# Design review: a minibinder against an Immunity protein 35 domain-containing protein

The starting design was an 83-residue helical minibinder that laid its first two helices against the target, an Immunity protein 35 domain-containing protein (possibly a single domain of it).

Target sequence: MTSSDHLLGLIKNIPEIDLLLRSSFGFDIWRTHYGDGLRLASGSPLEPIAGESAGGAYFLCAEQDGRRPVVFASSEGEGGLIADDLADALEIIIGLEWQDCLGFSGGGDVEVMQVSTQHFERSRDKHNPEIFKEGARVAAALSLRVLPLPELVIRLHEAASRTEPDYVVTTDDGDVYDPPFGEHSEPRHGGWR

Starting design: MEEEELSYLFNIAYMFRRVWRKFVQKNPPIDRKERKKIKKAFLEKMFKGIEKNPEYFESLSDEEVEEILSKVLREVREEIARR

Co-folded model of the target and the binder:
């Protein structure tokens, strides 16, 4: 059993954590069908493991150095590498508004991401004052770390930067998902995709 | 990029994500190509509004954002139907 299989099993068997992840953090292990028909451009397989309510999906990739990297594909045709394994991905998922952090990156500028994360965290806290306590409960139950935002941003930036070419998502029909960073990131829109 | 410019752009992104989840659940199935076009058209509308009034997005309620998204959805579907 891989460490990723163990974590998925824990989530499935702890109803409170299952609920918190899907309701507060957009990680729903019961919504794997949103990943149907998606593959890596390299031809390496994707295993859908969770979804979000708007239609995005999380995947485990083939093992690399004893770990299974995590890829996300959004409902809007964007996708890439977010972490080197599921534990790291879950730390990012509970710890920050990671999709918006990538979406307002100034084209992959980590200093812009550090600033944007501060703004998004203030907004998240305003709209869900319990979010930090909920994340801490998930972290305790799954033996994850609660890391400082600057560290999580650095990890997310480093993972997303490695999307091209090996972690580019495509459909069976040949449509190519936009990587998190690159030429499609428009600086005039603050790097929002 | 100055922090003020980043601030209003981040508010647009946050409004989009917060309202989008509920909007997708309320409407008939919205496929991926429609979602991409809706997001792009929404961004264009918000940036045009900010150009006229930099405080534009701060005055929008969730319901007003949903109305904007609903109008954009209808326009996208009409555009696709004409092809």
């Amino acid at each position: 059993m891989t460490s990723s299989d163990h974590l998925l099993g824990l989530i499935k068997n702890i109803p409170e954590i299952d609920l918190l992840l899907r309701s507060s953090f957009g990680f729903d292990i019961w919504r794997t069908h949103y990943g149907d028909g998606l593959r890596l451009a390299s031809g390496s397989p994707l295993e859908p493991i969770a979804g979000e309510s708007a239609g995005g999906a999380y995947f485990l990739c083939a093992e690399q150095d004893g770990r299974r990297p995590v890829v996300f594909a959004s409902s809007e045709g964007e996708g890439g590498l977010i972490a080197d394994d599921l534990a790291d991905a879950l730390e990012i998922i509970i710890g920050l508004e990671w999709q918006d952090c990538l979406g307002f990156s100034g084209g992959g500028d980590v200093e812009v991401m550090q600033v944007s994360t501060q703004h998004f965290e203030r907004s998240r806290d305003k709209h869900n004052p319990e979010i930090f306590k909920e994340g801490a409960r998930v972290a305790a139950a799954l033996s994850l770390r609660v890391l400082p935002l600057p560290e999580l941003v650095i990890r997310l930036h480093e993972a997303a930067s490695r999307t091209e070419p090996d972690y580019v998502v495509t459909t069976d029909d040949g449509d190519v998902y936009d990587p998190p960073f690159g030429e499609h990131s428009e600086p005039r829109h603050g790097g929002w995709r | 990029m100055e922090e003020e410019e980043l601030s209003y752009l981040f508010n647009i992104a946050y409004m989009f994500r917060r309202v989008w989840r509920k909007f997708v659940q309320k409407n008939p199935p919205i496929d991926r190509k429609e979602r991409k076009k809706i997001k792009k058209a929404f961004l264009e509308k918000m940036f045009k509004g900010i150009e006229k009034n930099p405080e534009y997005f701060e005055s929008l309620s969730d319901e007003e954002v949903e109305e904007i998204l609903s109008k954009v959805l209808r326009e996208v579907r009409e555009e696709i139907a004409r092809r």

On binder helix 1, Phe10, Ala13 and Tyr14 covered an aromatic target patch around Phe104, His119, Phe120 and His127. Helix 2 brought lysines to the target's acidic Glu76, Glu78 and Asp178.

Every structure and outcome here was computed rather than measured. Each trial altered the template, meaning the best design so far. Substituted residues belong to the binder, and their contact partners to the target.

## Trial 1: p.Leu6Met and p.Lys36His

Leu6 rested on target Val115, and Lys36 formed a salt bridge with Asp178. The variant ranked worse and could not be placed reliably. Histidine, shorter and mostly neutral, may have been a poor partner for the aspartate.

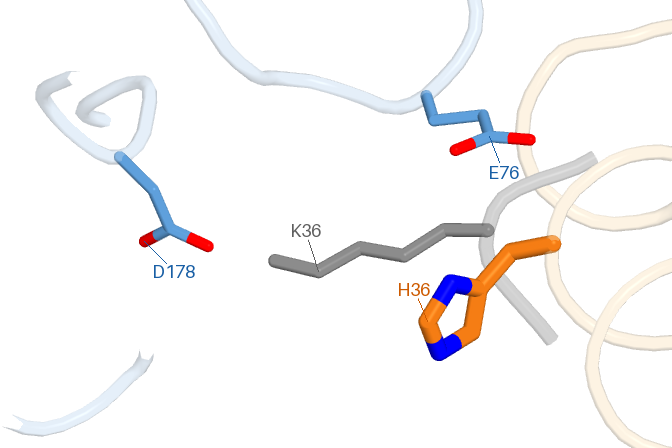
p.Lys36His near target Glu76 and Asp178, with the old side chain gray, the new one orange and target residues blue. In every panel, a dashed line is a polar contact in that particular model; the description keeps to bonds found in a majority of the models.

## Trial 2: p.Leu6Trp and p.Phe10Leu

Leu6 touched target Val115, while Phe10 spanned Phe104, Val115, Ser116, His119 and Phe120. The pair was predicted to be tolerated, leaving the template unchanged. Leu10 kept only His119 and Phe120, but Trp6 reached Phe104, His119 and Gly190, perhaps compensating.

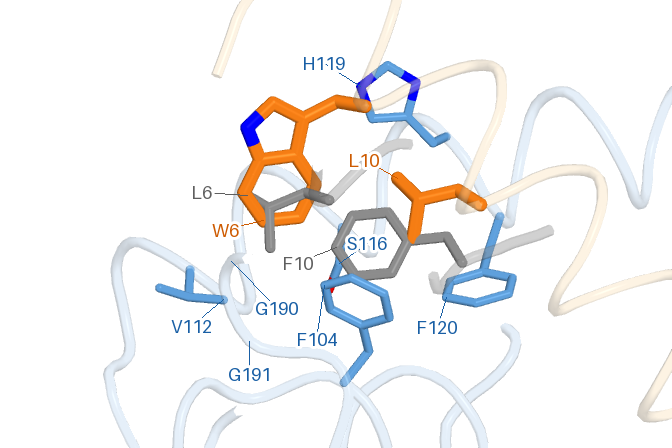
p.Leu6Trp and p.Phe10Leu beside target Phe104, His119 and Phe120.

## Trial 3: p.Lys33Tyr and p.Arg35Gln

Lys33 grazed target Asp175, and Arg35 lay against Ser75. Predicted affinity fell. No dependable binding mode emerged, possibly because both substitutions removed positive charge near an acidic surface.

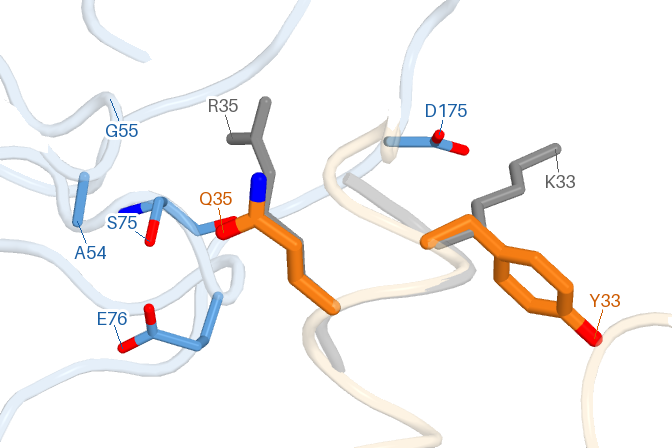
p.Lys33Tyr and p.Arg35Gln laid onto the template's pose, near target Ser75 and Asp175.

## Trial 4: p.Phe10Gln, p.Trp20Ser and p.Phe47Gln

Phe10 covered the aromatic patch, Trp20 hydrogen-bonded to target Glu76, and Phe47 met His189. This was a poorer predicted binder, of uncertain placement. Exchanging large rings for polar groups probably sacrificed packing.

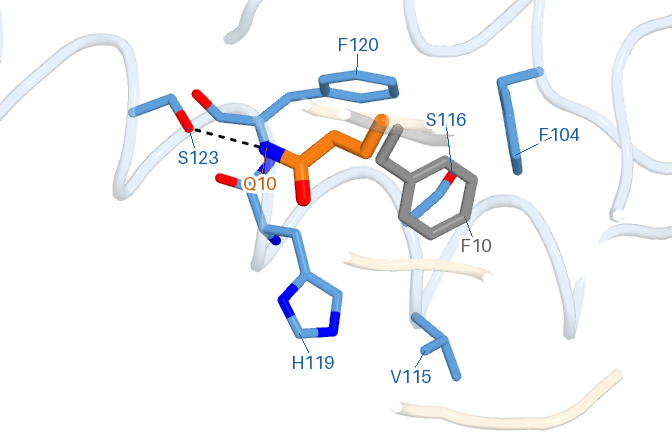
p.Phe10Gln among target Phe104, His119 and Phe120.

## Trial 5: p.Tyr14Phe and p.Lys39Arg

Tyr14 hydrogen-bonded to target His127 and the Ser123 backbone; Lys39 paired with Glu76 and Glu78. The modelled interaction got weaker, and its geometry was unclear. Either the missing hydroxyl or the bulkier arginine could have been responsible.

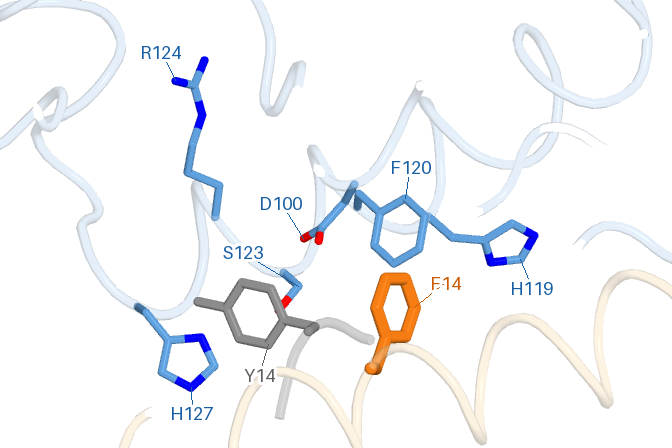
p.Tyr14Phe beside target Ser123 and His127.

## Trial 6: p.Val24Ser, p.Leu43Phe and p.Phe47Gln

Val24 brushed target Ala54, Leu43 leaned on Trp192, and Phe47 contacted His189. Together the substitutions were predicted to be damaging. Without a trustworthy pose, the cause remained unresolved.

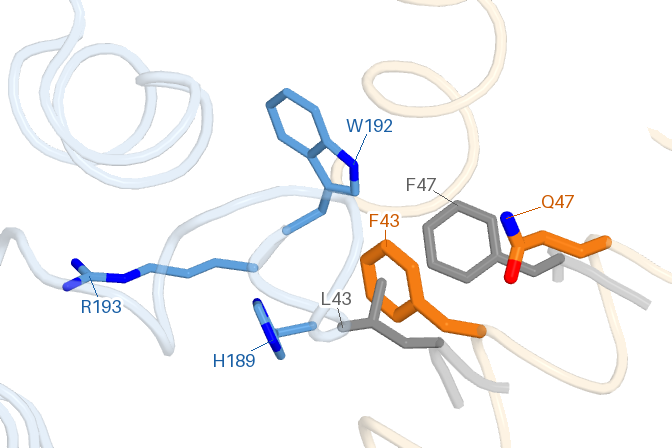
p.Leu43Phe and p.Phe47Gln near target His189 and Trp192.

## Trial 7: p.Ala13Arg and p.Lys39Thr

Ala13 nestled among target Phe104, Phe120 and Trp192, while Lys39 bridged Glu76 and Glu78. The design ranked worse and found no convincing position. Arginine may have crowded the rings, and threonine could not supply lysine's charge.

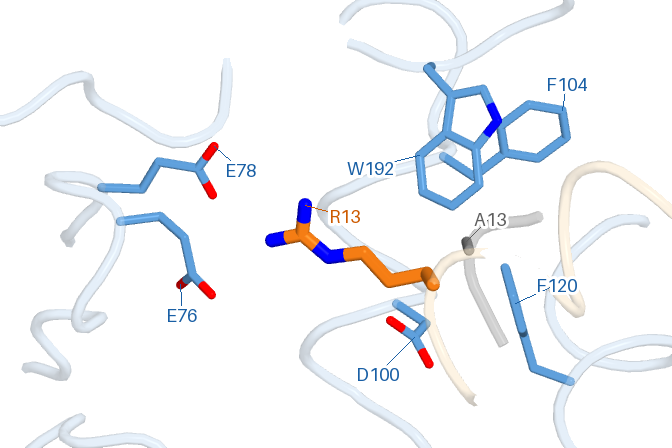
p.Ala13Arg among target Phe104, Phe120 and Trp192.

## Trial 8: p.Ser7Glu, p.Phe10Tyr and p.Lys36Arg

Ser7 had no consistent partner, Phe10 sat on the aromatic patch, and Lys36 paired with target Asp178. Predicted affinity rose, and this became the template. Glu7 skimmed His119, Tyr10 retained most of the ring's packing, and Arg36 kept the salt bridge. Binder Tyr14 also reached target Glu97, but these modest changes did not clearly explain the gain.

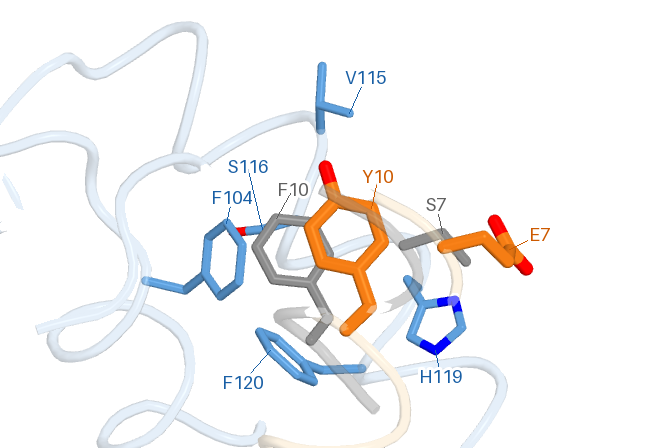
p.Ser7Glu and p.Phe10Tyr near target Phe104, His119 and Phe120.

## Trial 9: p.Leu9Phe and p.Trp20Phe

Leu9 contacted target Phe104 and His189, and Trp20 donated a hydrogen bond to Glu76. The result was a poorer predicted binder. Phe9 only grazed Phe104 and Gly190. Phe20 still touched Glu76 but lacked the indole nitrogen for that bond, a plausible cost.

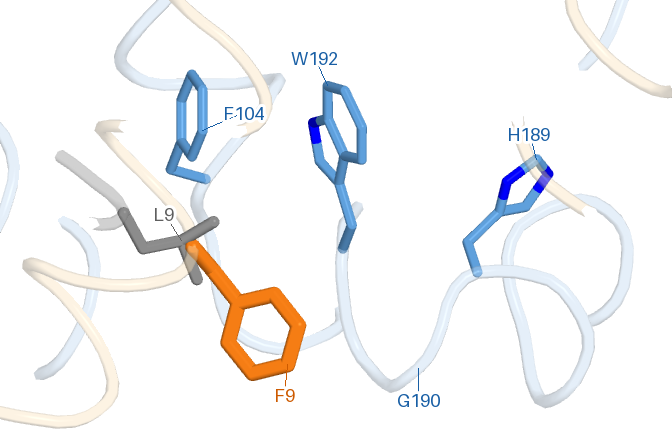
p.Leu9Phe beside target Phe104, His189 and Gly190.

## Trial 10: p.Arg17Gln and p.Arg32Glu

Arg17 formed a salt bridge with target Asp100; Arg32 lightly touched Gly77 and Tyr177. Predicted affinity fell sharply, with no reliable pose. Neutralizing one positive charge and reversing another probably suited this acidic region badly.

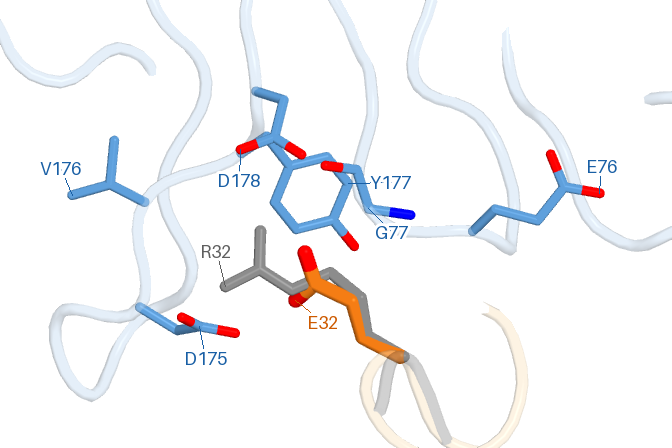
p.Arg32Glu laid onto the template's pose, near target Gly77, Asp175 and Tyr177.

## Trial 11: p.Met1Tyr and p.Leu6Phe

In this template, Met1 lay against target His189 and Leu6 against Gly190. The variant ranked worse, and its uncertain placement offered no explanation. Bulk at position 6 alone seemed an unlikely cause, since tryptophan had been accommodated alongside Leu10.

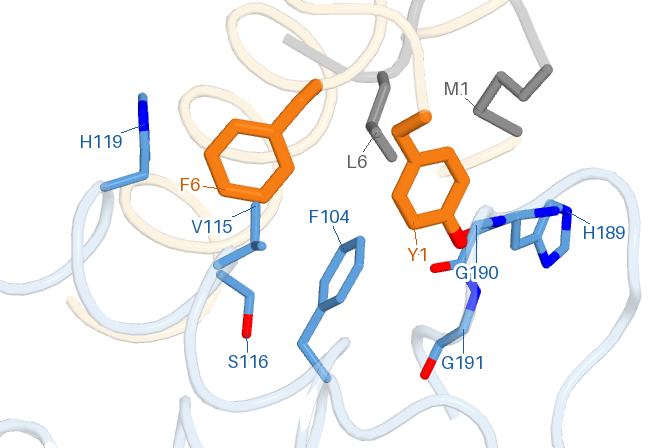
p.Met1Tyr and p.Leu6Phe laid onto the template's pose, near target His189 and Gly190.

## Trial 12: p.Asn11Asp and p.Arg21Ala

Asn11 hydrogen-bonded to target His119, while Arg21 paired with Glu52 and touched Ala54. The modelled interaction got much stronger, and both substitutions were carried forward. Asp11 hydrogen-bonded to Ser123 and His127 and formed a salt bridge with Lys126, as did binder Asp62. Ala21 fitted against Ser53 and Ala54. The new polar network and alanine's close fit may both have helped.

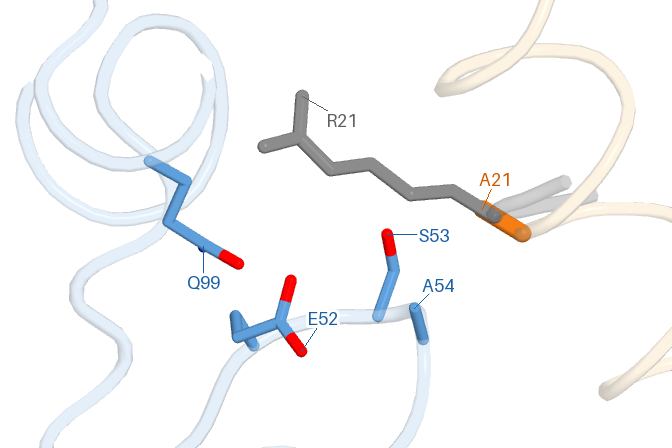
p.Arg21Ala beside target Glu52, Ser53 and Ala54.

## Trial 13: p.Glu7Ile and p.Arg17Ile

Glu7 now engaged target His119 and Arg122, and Arg17 engaged Gln99 and Asp100. The isoleucines were predicted to be severely damaging. No credible pose remained, plausibly because hydrocarbon side chains could replace neither hydrogen bonds nor salt bridges.

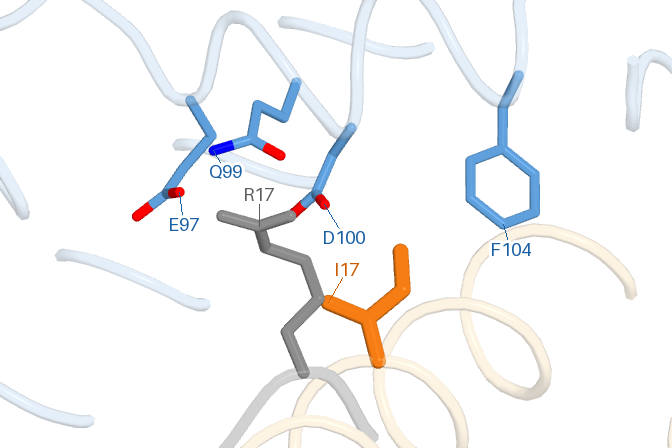
p.Arg17Ile near target Glu97, Gln99 and Asp100.

## Trial 14: p.Leu9Phe and p.Arg36Lys

Leu9 rested on target Trp192, and Arg36 bridged Glu78 and Asp178. This combination ranked better and became the template. Phe9 merely brushed Phe104 and Lys36 kept only Asp178, so their own contacts did not explain the result. Indirect effects were possible: binder Glu7 gained packing with Arg122, and binder Arg35 a hydrogen bond to the Ser75 backbone.

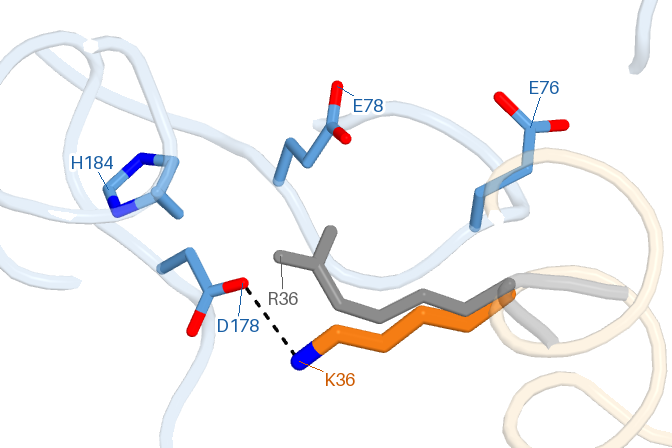
p.Arg36Lys near target Glu76, Glu78 and Asp178.

## Trial 15: p.Met15Gln and p.Leu43Phe

Met15 touched target His127, and Leu43 met Trp192. Predicted affinity stayed about level, so the template was retained. Gln15 had no lasting contact, whereas Phe43 kept Trp192 and added Phe104; loss and gain may have balanced.

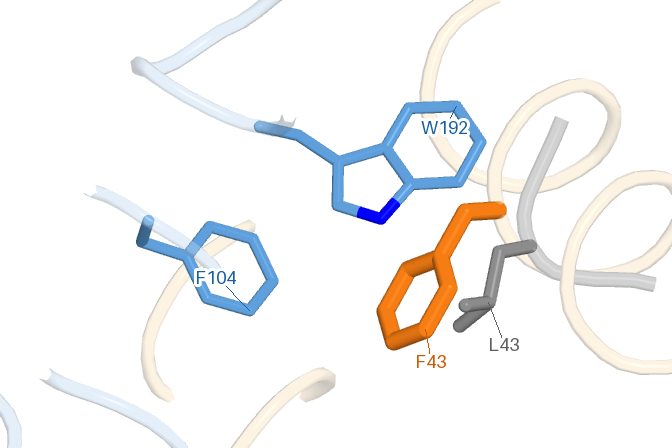
p.Leu43Phe beside target Phe104 and Trp192.

## Trial 16: p.Glu7Met, p.Tyr10Phe and p.Tyr14His

Glu7 engaged target His119 and Arg122, Tyr10 covered the aromatic patch, and Tyr14 touched Glu97, Phe120, Ser123, Arg124 and His127. The variant ranked far worse. Phe10 kept the same partners, but Met7 lost Arg122, His14 reached only Ser123 and His127, and binder Asp11 lost its polar network. This suggested that positions 7 and 14 mattered more.

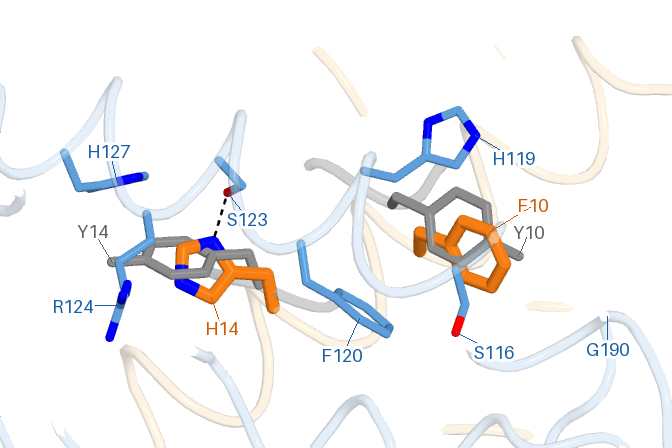
p.Tyr10Phe and p.Tyr14His along target Phe120, Ser123 and His127.

## Trial 17: p.Glu7Lys, p.Asp11Glu and p.Met15Ala

Glu7 paired with target Arg122, Asp11 linked Ser123, Lys126 and His127, and Met15 touched His127. The modelled interaction weakened. Lys7 only skimmed His119, Glu11 grazed Ser123, and Ala15 had no stable partner. Arg122 may have repelled the lysine, and glutamate may have been too long for aspartate's site.

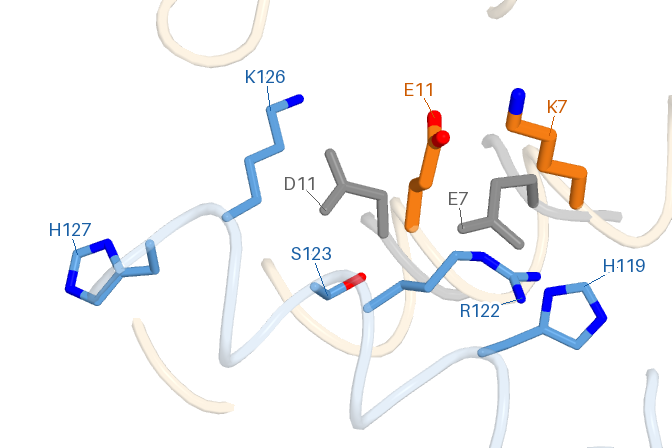
p.Glu7Lys and p.Asp11Glu near target Arg122, Ser123 and Lys126.

## Trial 18: p.Ala21Leu and p.Glu44Asp

Ala21 sat against target Ser53 and Ala54, while Glu44 had no regular contact. Predicted affinity fell. Leu21 made only glancing contact with Glu52 and Ala54, and binder Gln25 lost its hydrogen bond to the Ser53 backbone, suggesting that leucine hindered close approach to this loop.

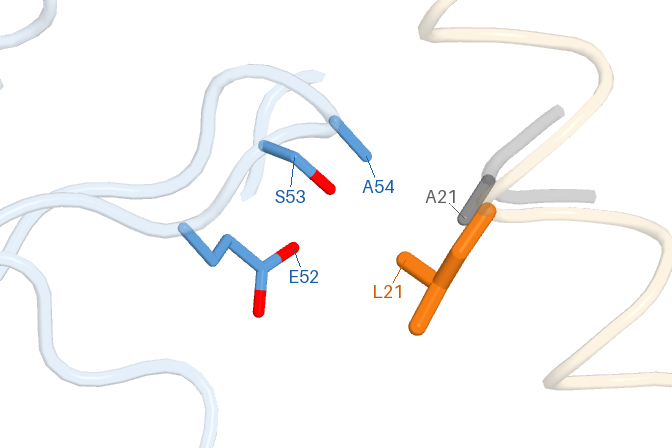
p.Ala21Leu beside target Glu52, Ser53 and Ala54.

## Final design: p.Ser7Glu, p.Leu9Phe, p.Phe10Tyr, p.Asn11Asp and p.Arg21Ala

The best design came from trial 14, which built on trials 8 and 12 and restored Lys36. It ranked far better than the start, with a confidently predicted interface.

Final sequence: MEEEELEYFYDIAYMFRRVWAKFVQKNPPIDRKERKKIKKAFLEKMFKGIEKNPEYFESLSDEEVEEILSKVLREVREEIARR

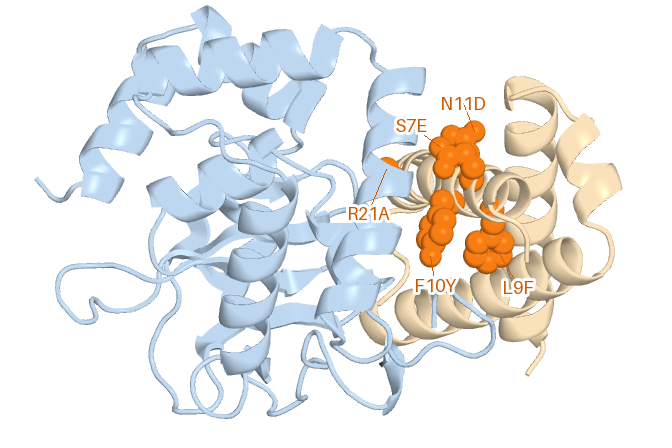
The final complex, with the target pale blue, the binder pale orange and side chains differing from the start as orange spheres.

## What this target wants from a binder

Because substitutions were always combined, preferences at single positions remain inferences. On binder helix 1, the predictions favored aromatic rings at 10 and 14, with tyrosine preferred at 14, around a small Ala13. Beside them, Glu7 and the shorter Asp11 complemented target Arg122 and Lys126. Further along, the favored residues were a positive Arg17 for target Asp100, a hydrogen-bonding Trp20 for Glu76, and a compact Ala21 against Ser53 and Ala54.

On binder helix 2, the predictions favored positive side chains at 32, 33, 35, 36 and 39, facing the region around target Glu76, Glu78, Asp175 and Asp178, with hydrophobic ones at 43 and 47 against Trp192. They argued against removing or reversing these charges, replacing interface rings with smaller polar groups, lengthening binder Asp11, and adding bulk at binder positions 13 or 21.